# Reading a nanobody interface on an archaeal PIN domain protein

The surface this nanobody covers is mostly helical, with nonpolar side chains set among charged ones and a few loop residues alongside. It belongs to the target, a PIN domain-containing protein from Archaea. Every structure and binding outcome here is a computed prediction, and none comes from an experiment.

Target sequence: MSDNIFDSSAIINCIKAGKADKLLGQYTIELTKFEIGNYIWKRRSGLTEEECLKILRSILVLIESMNLLQVNFEEVMMIALKENITFYDASYLQAAIQYKLKLVTDDLKLYGVACKYVKSLRSLNL

Starting nanobody: QVQLVESGGGLVQAGDSLRLSCAASGRTSSISAMAWFRQAPGKEREFVAAIRWSDGSTYYADSVRGRFTISKDNAKNTVNLRMNSLKSEDTAIYYCAALTVREDVGVDLSLLFDYWGQGTQVTVSS

Backbone model:
């Protein structure tokens, strides 16, 4: 089993598909926590405050079972500008390049760009 | 609907070994992984080790790799953590947690660490 870095889209979809066990011991970056918080916030209209907090805590526990990598911000910017992707998406790609990891993402634009640099997968192929 | 009971904690000296067990009961067919987390007083909870139920793959935090071994006994729905070469920094309450299938209200997330044991104290004296 080769080592993978997951972006927030892939983490969320693994959880939804009952594949969260594929995340154990794998990699992501700190940005994922913020993106997951925002995912829950965007879906708040059907949830109470307590429900939002419970979901957030549960996903953060799962991320605790993963390894958080640091990124090189200057290299992130260079990738973002070169490939015309967001600084946030480029952060995942830079980490994948730096640590020689496969990138798992369900963001189609990031997937297409990342394939130039590293082996890339969608969550459904795990 | 899943109950987890830890056992095996205690007071040991640095360099000693200790074996923790976690017995799962209830609707154990929903378990996709089991993990150990730990928390020292005044510190954040941290991941220790996990085992995927389907194939027995194991994952470890860097701080315990090479010293701790997680294993499972499918027949008894138990997970064990053998802890060798214990250090004072391993002193903590150790919690067993199960990654299970669930339906979350208002967000279709299905597999999270929602079941936890009460914890067992491990104290390593110098």

Residues are numbered sequentially along each chain, not by an antibody scheme. At the start, the binder's framework meets target Val61, Glu64 and Ser65, while CDR2 lies over target Asp21, Leu24 and Gly25. CDR3 spans the surface from target Ile15 to Leu62. Each step makes one or more replacements in the parent, the best design so far, and is judged against it.

## Step 1: L111F

Q: What does L111F in CDR3 do to predicted binding?

A: It makes no appreciable difference, so the parent stays. Binder Leu111 rests against target Gly18, Lys19 and Ala20, whereas phenylalanine meets target Ile55. One hydrophobic side chain seems to trade for another at little cost.

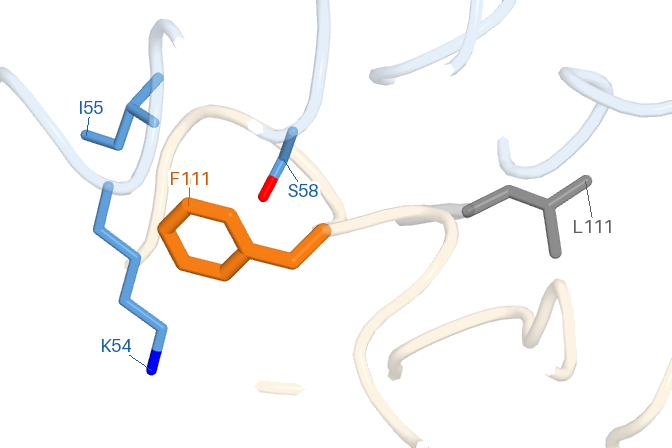
L111F near target Lys54, Ile55 and Ser58, with the old binder laid onto the new pose, the old side chain gray, the new one orange and target residues blue. Throughout, dashed lines are the polar contacts of just the one model drawn; the description keeps to bonds found in a majority of the models.

## Step 2: Y59F and V101S

Q: How does the design fare with Y59F in CDR2 and V101S in CDR3?

A: The pair gives a predicted gain, and both carry forward. Binder position 59 covers target Leu24 and Gly25 with or without its hydroxyl, and position 101 has no lasting target contact as valine or serine. The contacts don't explain the gain, and this step cannot divide the credit.

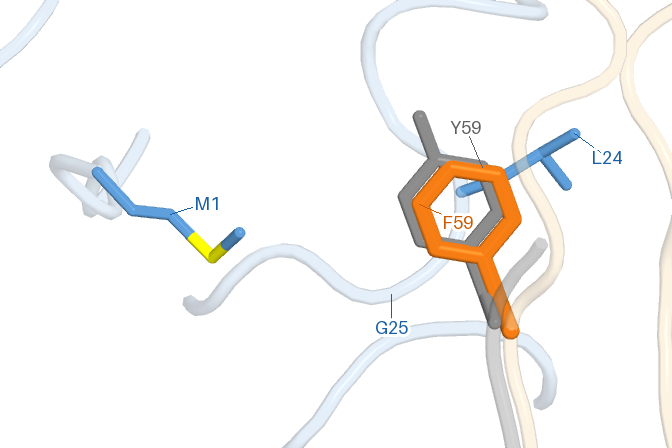
Y59F beside target Met1, Leu24 and Gly25.

## Step 3: F113N

Q: What follows from F113N in CDR3?

A: A predicted loss follows, and phenylalanine stays. The ring of binder Phe113 sits against target Leu24, Val61 and Leu62, while asparagine only grazes target Ser58. A small polar amide probably leaves this hydrophobic patch poorly covered.

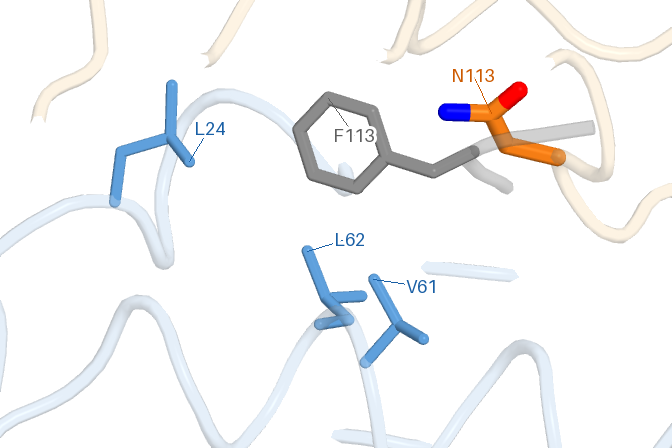
F113N with target Leu24, Val61 and Leu62.

## Step 4: G106V

Q: How does G106V in CDR3 compare with the parent?

A: It brings a predicted gain and becomes the new parent. Binder Gly106 has no persistent contact, but valine reaches Leu47 in a target loop. The added nonpolar contact is a plausible cause, though valine may also restrain the binder's loop.

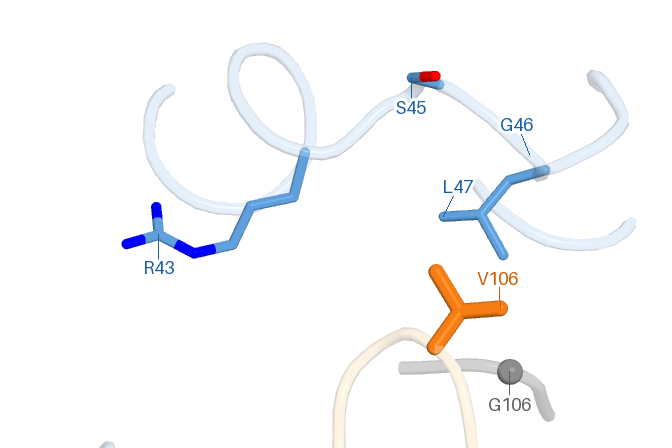
G106V near target Arg43, Ser45, Gly46 and Leu47.

## Step 5: D108M

Q: What is the effect of D108M in CDR3?

A: The predicted loss is large, so aspartate remains. Binder Asp108 only brushes target Lys16. Methionine settles against target Ile15, Tyr39 and Ile55, but binder Leu109 loses its contact with target Ile15. Methionine may compete with its neighbor for space, and it removes a negative charge near a lysine.

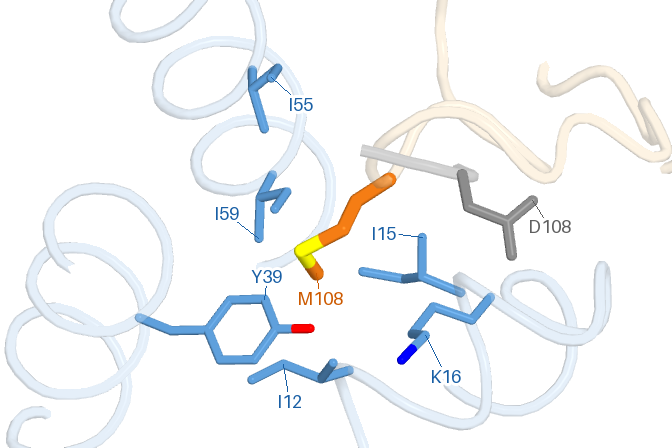
D108M among target Ile15, Lys16, Tyr39 and Ile55, with the old binder laid onto the new pose.

## Step 6: F59Y

Q: What happens with F59Y, which returns tyrosine to this CDR2 position?

A: The result is a large predicted loss, and Phe59 is kept. Either ring lies over target Leu24 and Gly25, so the contacts give no explanation. The hydroxyl may be costly to accommodate. This isolated change suggests that Phe59 contributes in step 2, while the role of binder Ser101 remains unknown.

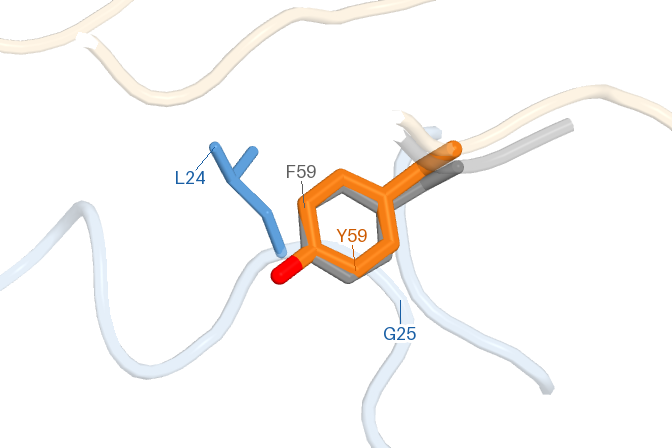
F59Y next to target Leu24 and Gly25.

## Step 7: L109S

Q: Where does L109S in CDR3 leave the design?

A: It suffers a large predicted loss and is set aside. Binder Leu109 nestles against target Ile15 and Ile59 in the parent. With serine, the binder cannot be placed reliably, so new contacts cannot be read. A short polar side chain probably cannot stand in for leucine against these isoleucines.

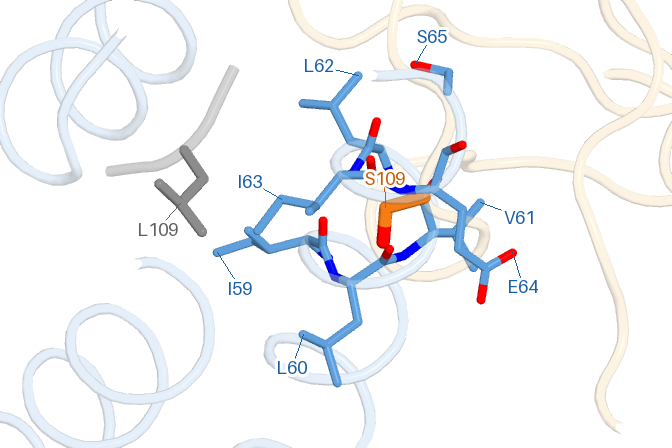
L109S with target Ile59 through Ser65, the variant laid onto the earlier design's pose.

## Step 8: V107G

Q: What comes of V107G in CDR3?

A: A predicted gain makes this the new parent. Binder Val107 contacts target Ile55, whereas glycine just skims target Leu47. Meanwhile binder Val106 picks up target Glu51 and Ile55, and binder Leu109 reaches target Lys16. Removing the side chain seems to give the loop room or flexibility to seat its neighbors better.

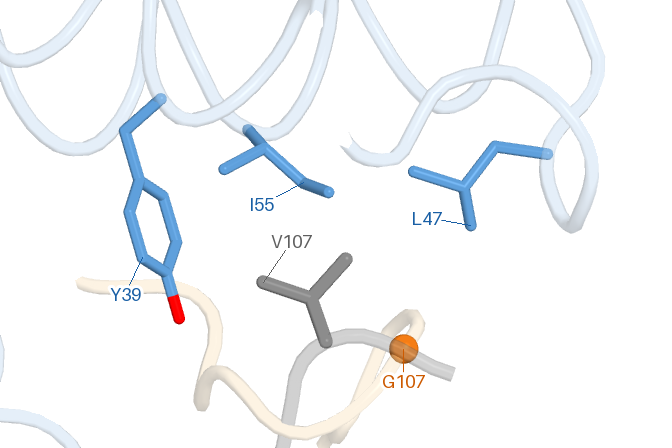
V107G near target Tyr39, Leu47 and Ile55.

## Step 9: F113L

Q: How does F113L in CDR3 turn out?

A: It causes a large predicted loss and is dropped. Leucine holds none of the ring's contacts with target Leu24, Val61 and Leu62. Binder Val106 also lets go of target Glu51 and Ile55, and binder Leu111 of target Lys54. Together with step 3, this suggests that the ring's size and shape matter, beyond hydrophobicity alone.

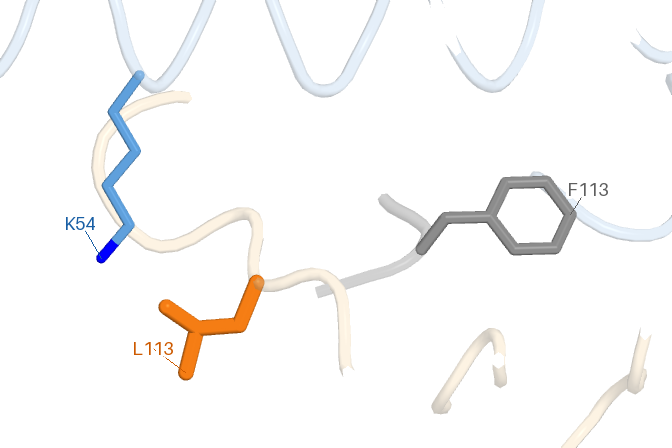
F113L with target Lys54, the old binder laid onto the new pose.

## Step 10: L109Y

Q: What does L109Y in CDR3 bring?

A: It brings a predicted loss, so leucine stays. In this parent, binder Leu109 meets target Lys16, Tyr39 and Ile55. Tyrosine keeps the latter two and trades Lys16 for Ile15 and Ile59.

The loop's other contacts shift. Binder Ser110 gains a hydrogen bond to the target Ile15 backbone, but binder Leu112 loses its backbone bond to target Ser58. Binder Leu111 moves from target Lys54 and Ile55 to Gly18, and binder Arg102 nears the like-charged target Lys54. The ring may be too bulky to fit without disturbing its neighbors.

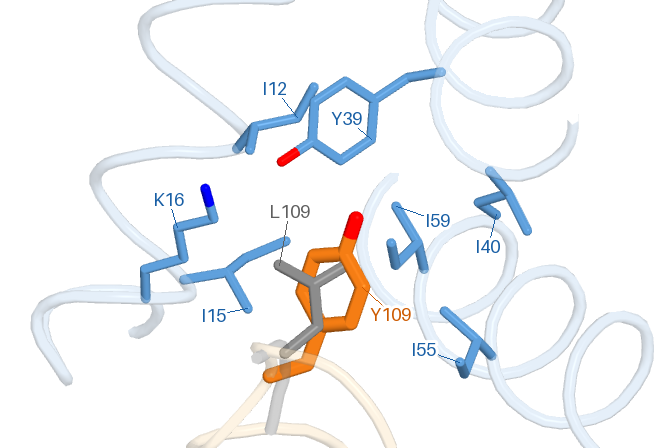
L109Y among target Ile15, Lys16, Tyr39, Ile55 and Ile59.

## Step 11: L99I

Q: How does the design respond to L99I in CDR3?

A: A large predicted loss leaves the parent in place. Binder Leu99 lies against target Ala20 and Asp21, while isoleucine makes only glancing contact with target Leu24. Binder Phe113 loses target Leu24, although binder Val106 gains target Leu47. Isoleucine branches closer to the backbone, which probably suits this spot poorly.

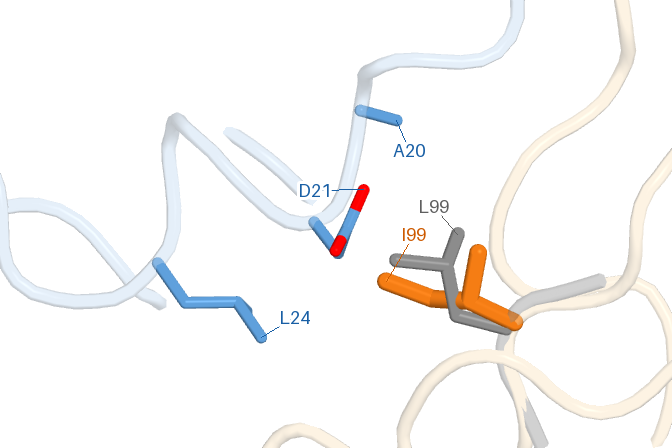
L99I beside target Ala20, Asp21 and Leu24.

## Step 12: L109Y and F113V

Q: What do L109Y and F113V, both in CDR3, do together?

A: They produce a large predicted loss, and neither is kept. The parent's Leu109 engages target Lys16, Tyr39 and Ile55, and its Phe113 covers target Leu24, Val61 and Leu62. The variant has no dependable modelled position. Disturbing both hydrophobic anchors may be the cause, but valine's share is not isolated.

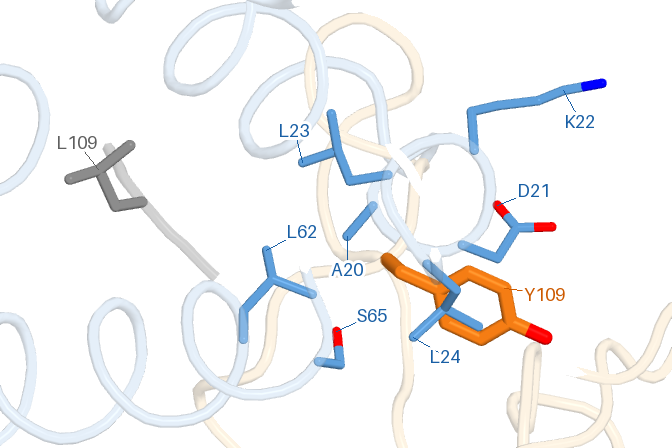
L109Y with target Ala20 through Leu24, Leu62 and Ser65, the variant laid onto the earlier design's pose.

## Step 13: G107N

Q: What is the outcome of G107N in CDR3?

A: The outcome is a predicted loss, and glycine remains. Binder Gly107 merely skirts target Leu47, while asparagine leans on target Ile55, as valine does before step 8. Binder Val106 gives up target Glu51 and Ile55, and binder Leu109 gives up target Lys16. Either side chain at 107 appears to obstruct the favored loop arrangement.

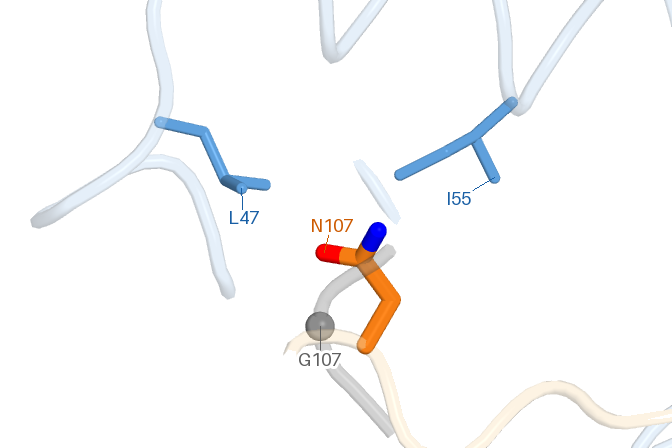
G107N near target Leu47 and Ile55.

## Step 14: L111P

Q: How does L111P in CDR3 measure up?

A: It registers a predicted loss and is discarded. Binder Leu111 by now rests on target Lys54 and Ile55, but proline hardly reaches target Ser58. Binder Leu112 loses its backbone hydrogen bond to target Ser58, and binder Ala50 loses target Leu24. Unlike phenylalanine in step 1, proline is short and constrains the backbone, which may distort the loop.

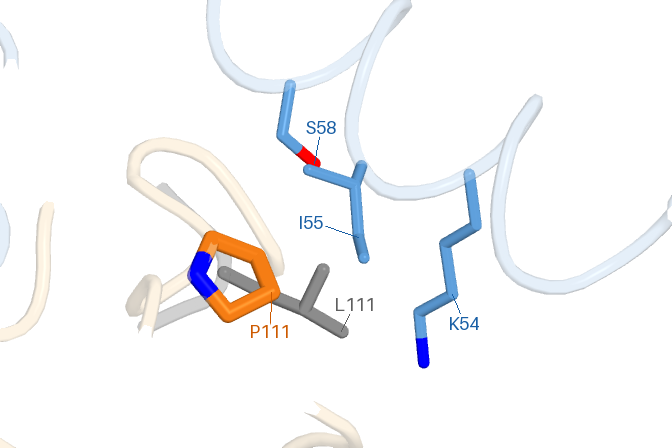
L111P with target Lys54, Ile55 and Ser58.

## Step 15: R52N and S110K

Q: What results from R52N in CDR2 with S110K in CDR3?

A: Together they give a predicted loss, so both are left behind. Binder Arg52 lies against target Asp21 and hydrogen-bonds to its backbone, while asparagine offers only a hydrogen bond to that residue. Binder Ser110 lightly touches target Ile15 and Ser58, and lysine extends this loose contact to target Lys16, Ala17 and Gly18.

Binder Asp108 gains a hydrogen bond to target Tyr39, but binder Phe113 loses target Leu24. Removing a positive charge near aspartate or adding one near lysine could hurt, and the step cannot separate the two.

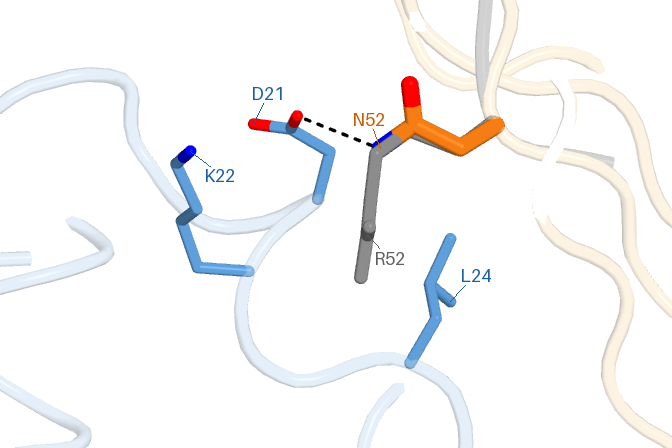
R52N beside target Asp21, Lys22 and Leu24.

## Step 16: S110Y

Q: What does S110Y in CDR3 change?

A: It yields a predicted gain and is kept. Where binder Ser110 only grazes target Ile15 and Ser58, tyrosine lies against target Lys16 and Gly18. Binder Arg102 gains a hydrogen bond to the target Ala17 backbone, and binder Leu112 gains target Ala20. A flat ring plausibly suits lysine's nonpolar stem and the exposed backbone at glycine.

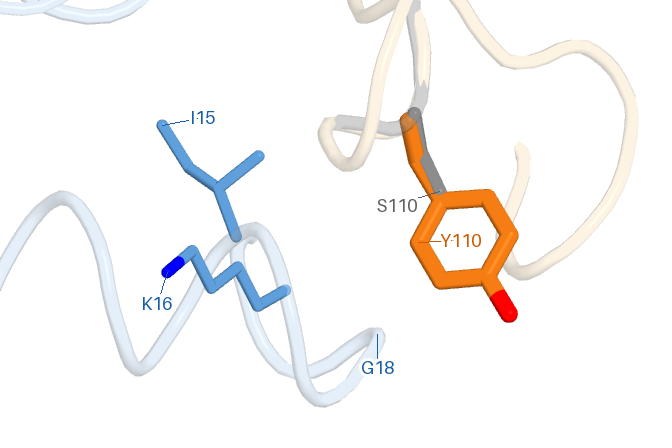
S110Y near target Ile15, Lys16 and Gly18.

## The overall best design

The best design carries Y59F, V101S, G106V, V107G and S110Y. It shows a large predicted gain over the start, and its interface is modelled with confidence.

Final nanobody: QVQLVESGGGLVQAGDSLRLSCAASGRTSSISAMAWFRQAPGKEREFVAAIRWSDGSTFYADSVRGRFTISKDNAKNTVNLRMNSLKSEDTAIYYCAALTSREDVVGDLYLLFDYWGQGTQVTVSS

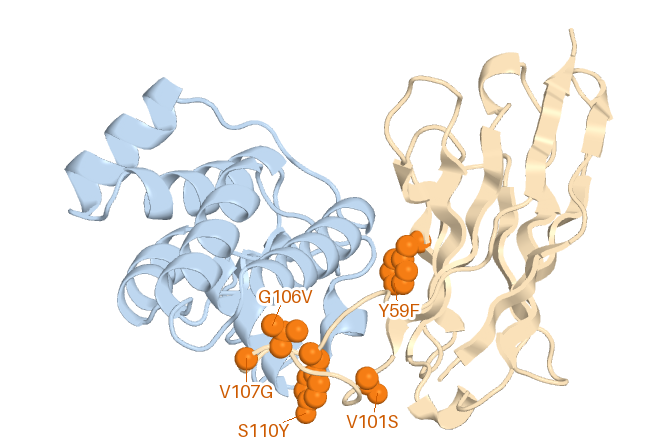
The final complex, with the target pale blue, the binder pale orange and side chains that differ from the start as orange spheres.

## What this target wants from a binder

The predictions favor a closely fitted hydrophobic CDR3. Its main anchors are binder Phe113 against target Leu24, Val61 and Leu62, binder Leu109 against target Ile15, Lys16, Tyr39 and Ile55, and binder Leu99 against target Ala20 and Asp21. Around them, the predictions favor valine at binder position 106, glycine at 107, tyrosine at 110 and a sizable hydrophobic side chain at 111. In CDR2, they prefer phenylalanine at 59.

Complementary charges complete the modelled interface. Binder Asp108 pairs with target Lys16, binder Arg52 with target Asp21, and binder Arg45 with target Glu64. Binder Arg45 is never varied, nor are the nonpolar contacts from binder Phe37, Phe47, Leu112 and Trp116, so their importance is untested.

The predictions argue against smaller residues at binder position 113, serine or tyrosine at 109, isoleucine at 99, methionine at 108, proline at 111, tyrosine at 59, and valine or asparagine at 107. They favor a new contact mainly when the neighboring residues can keep their own.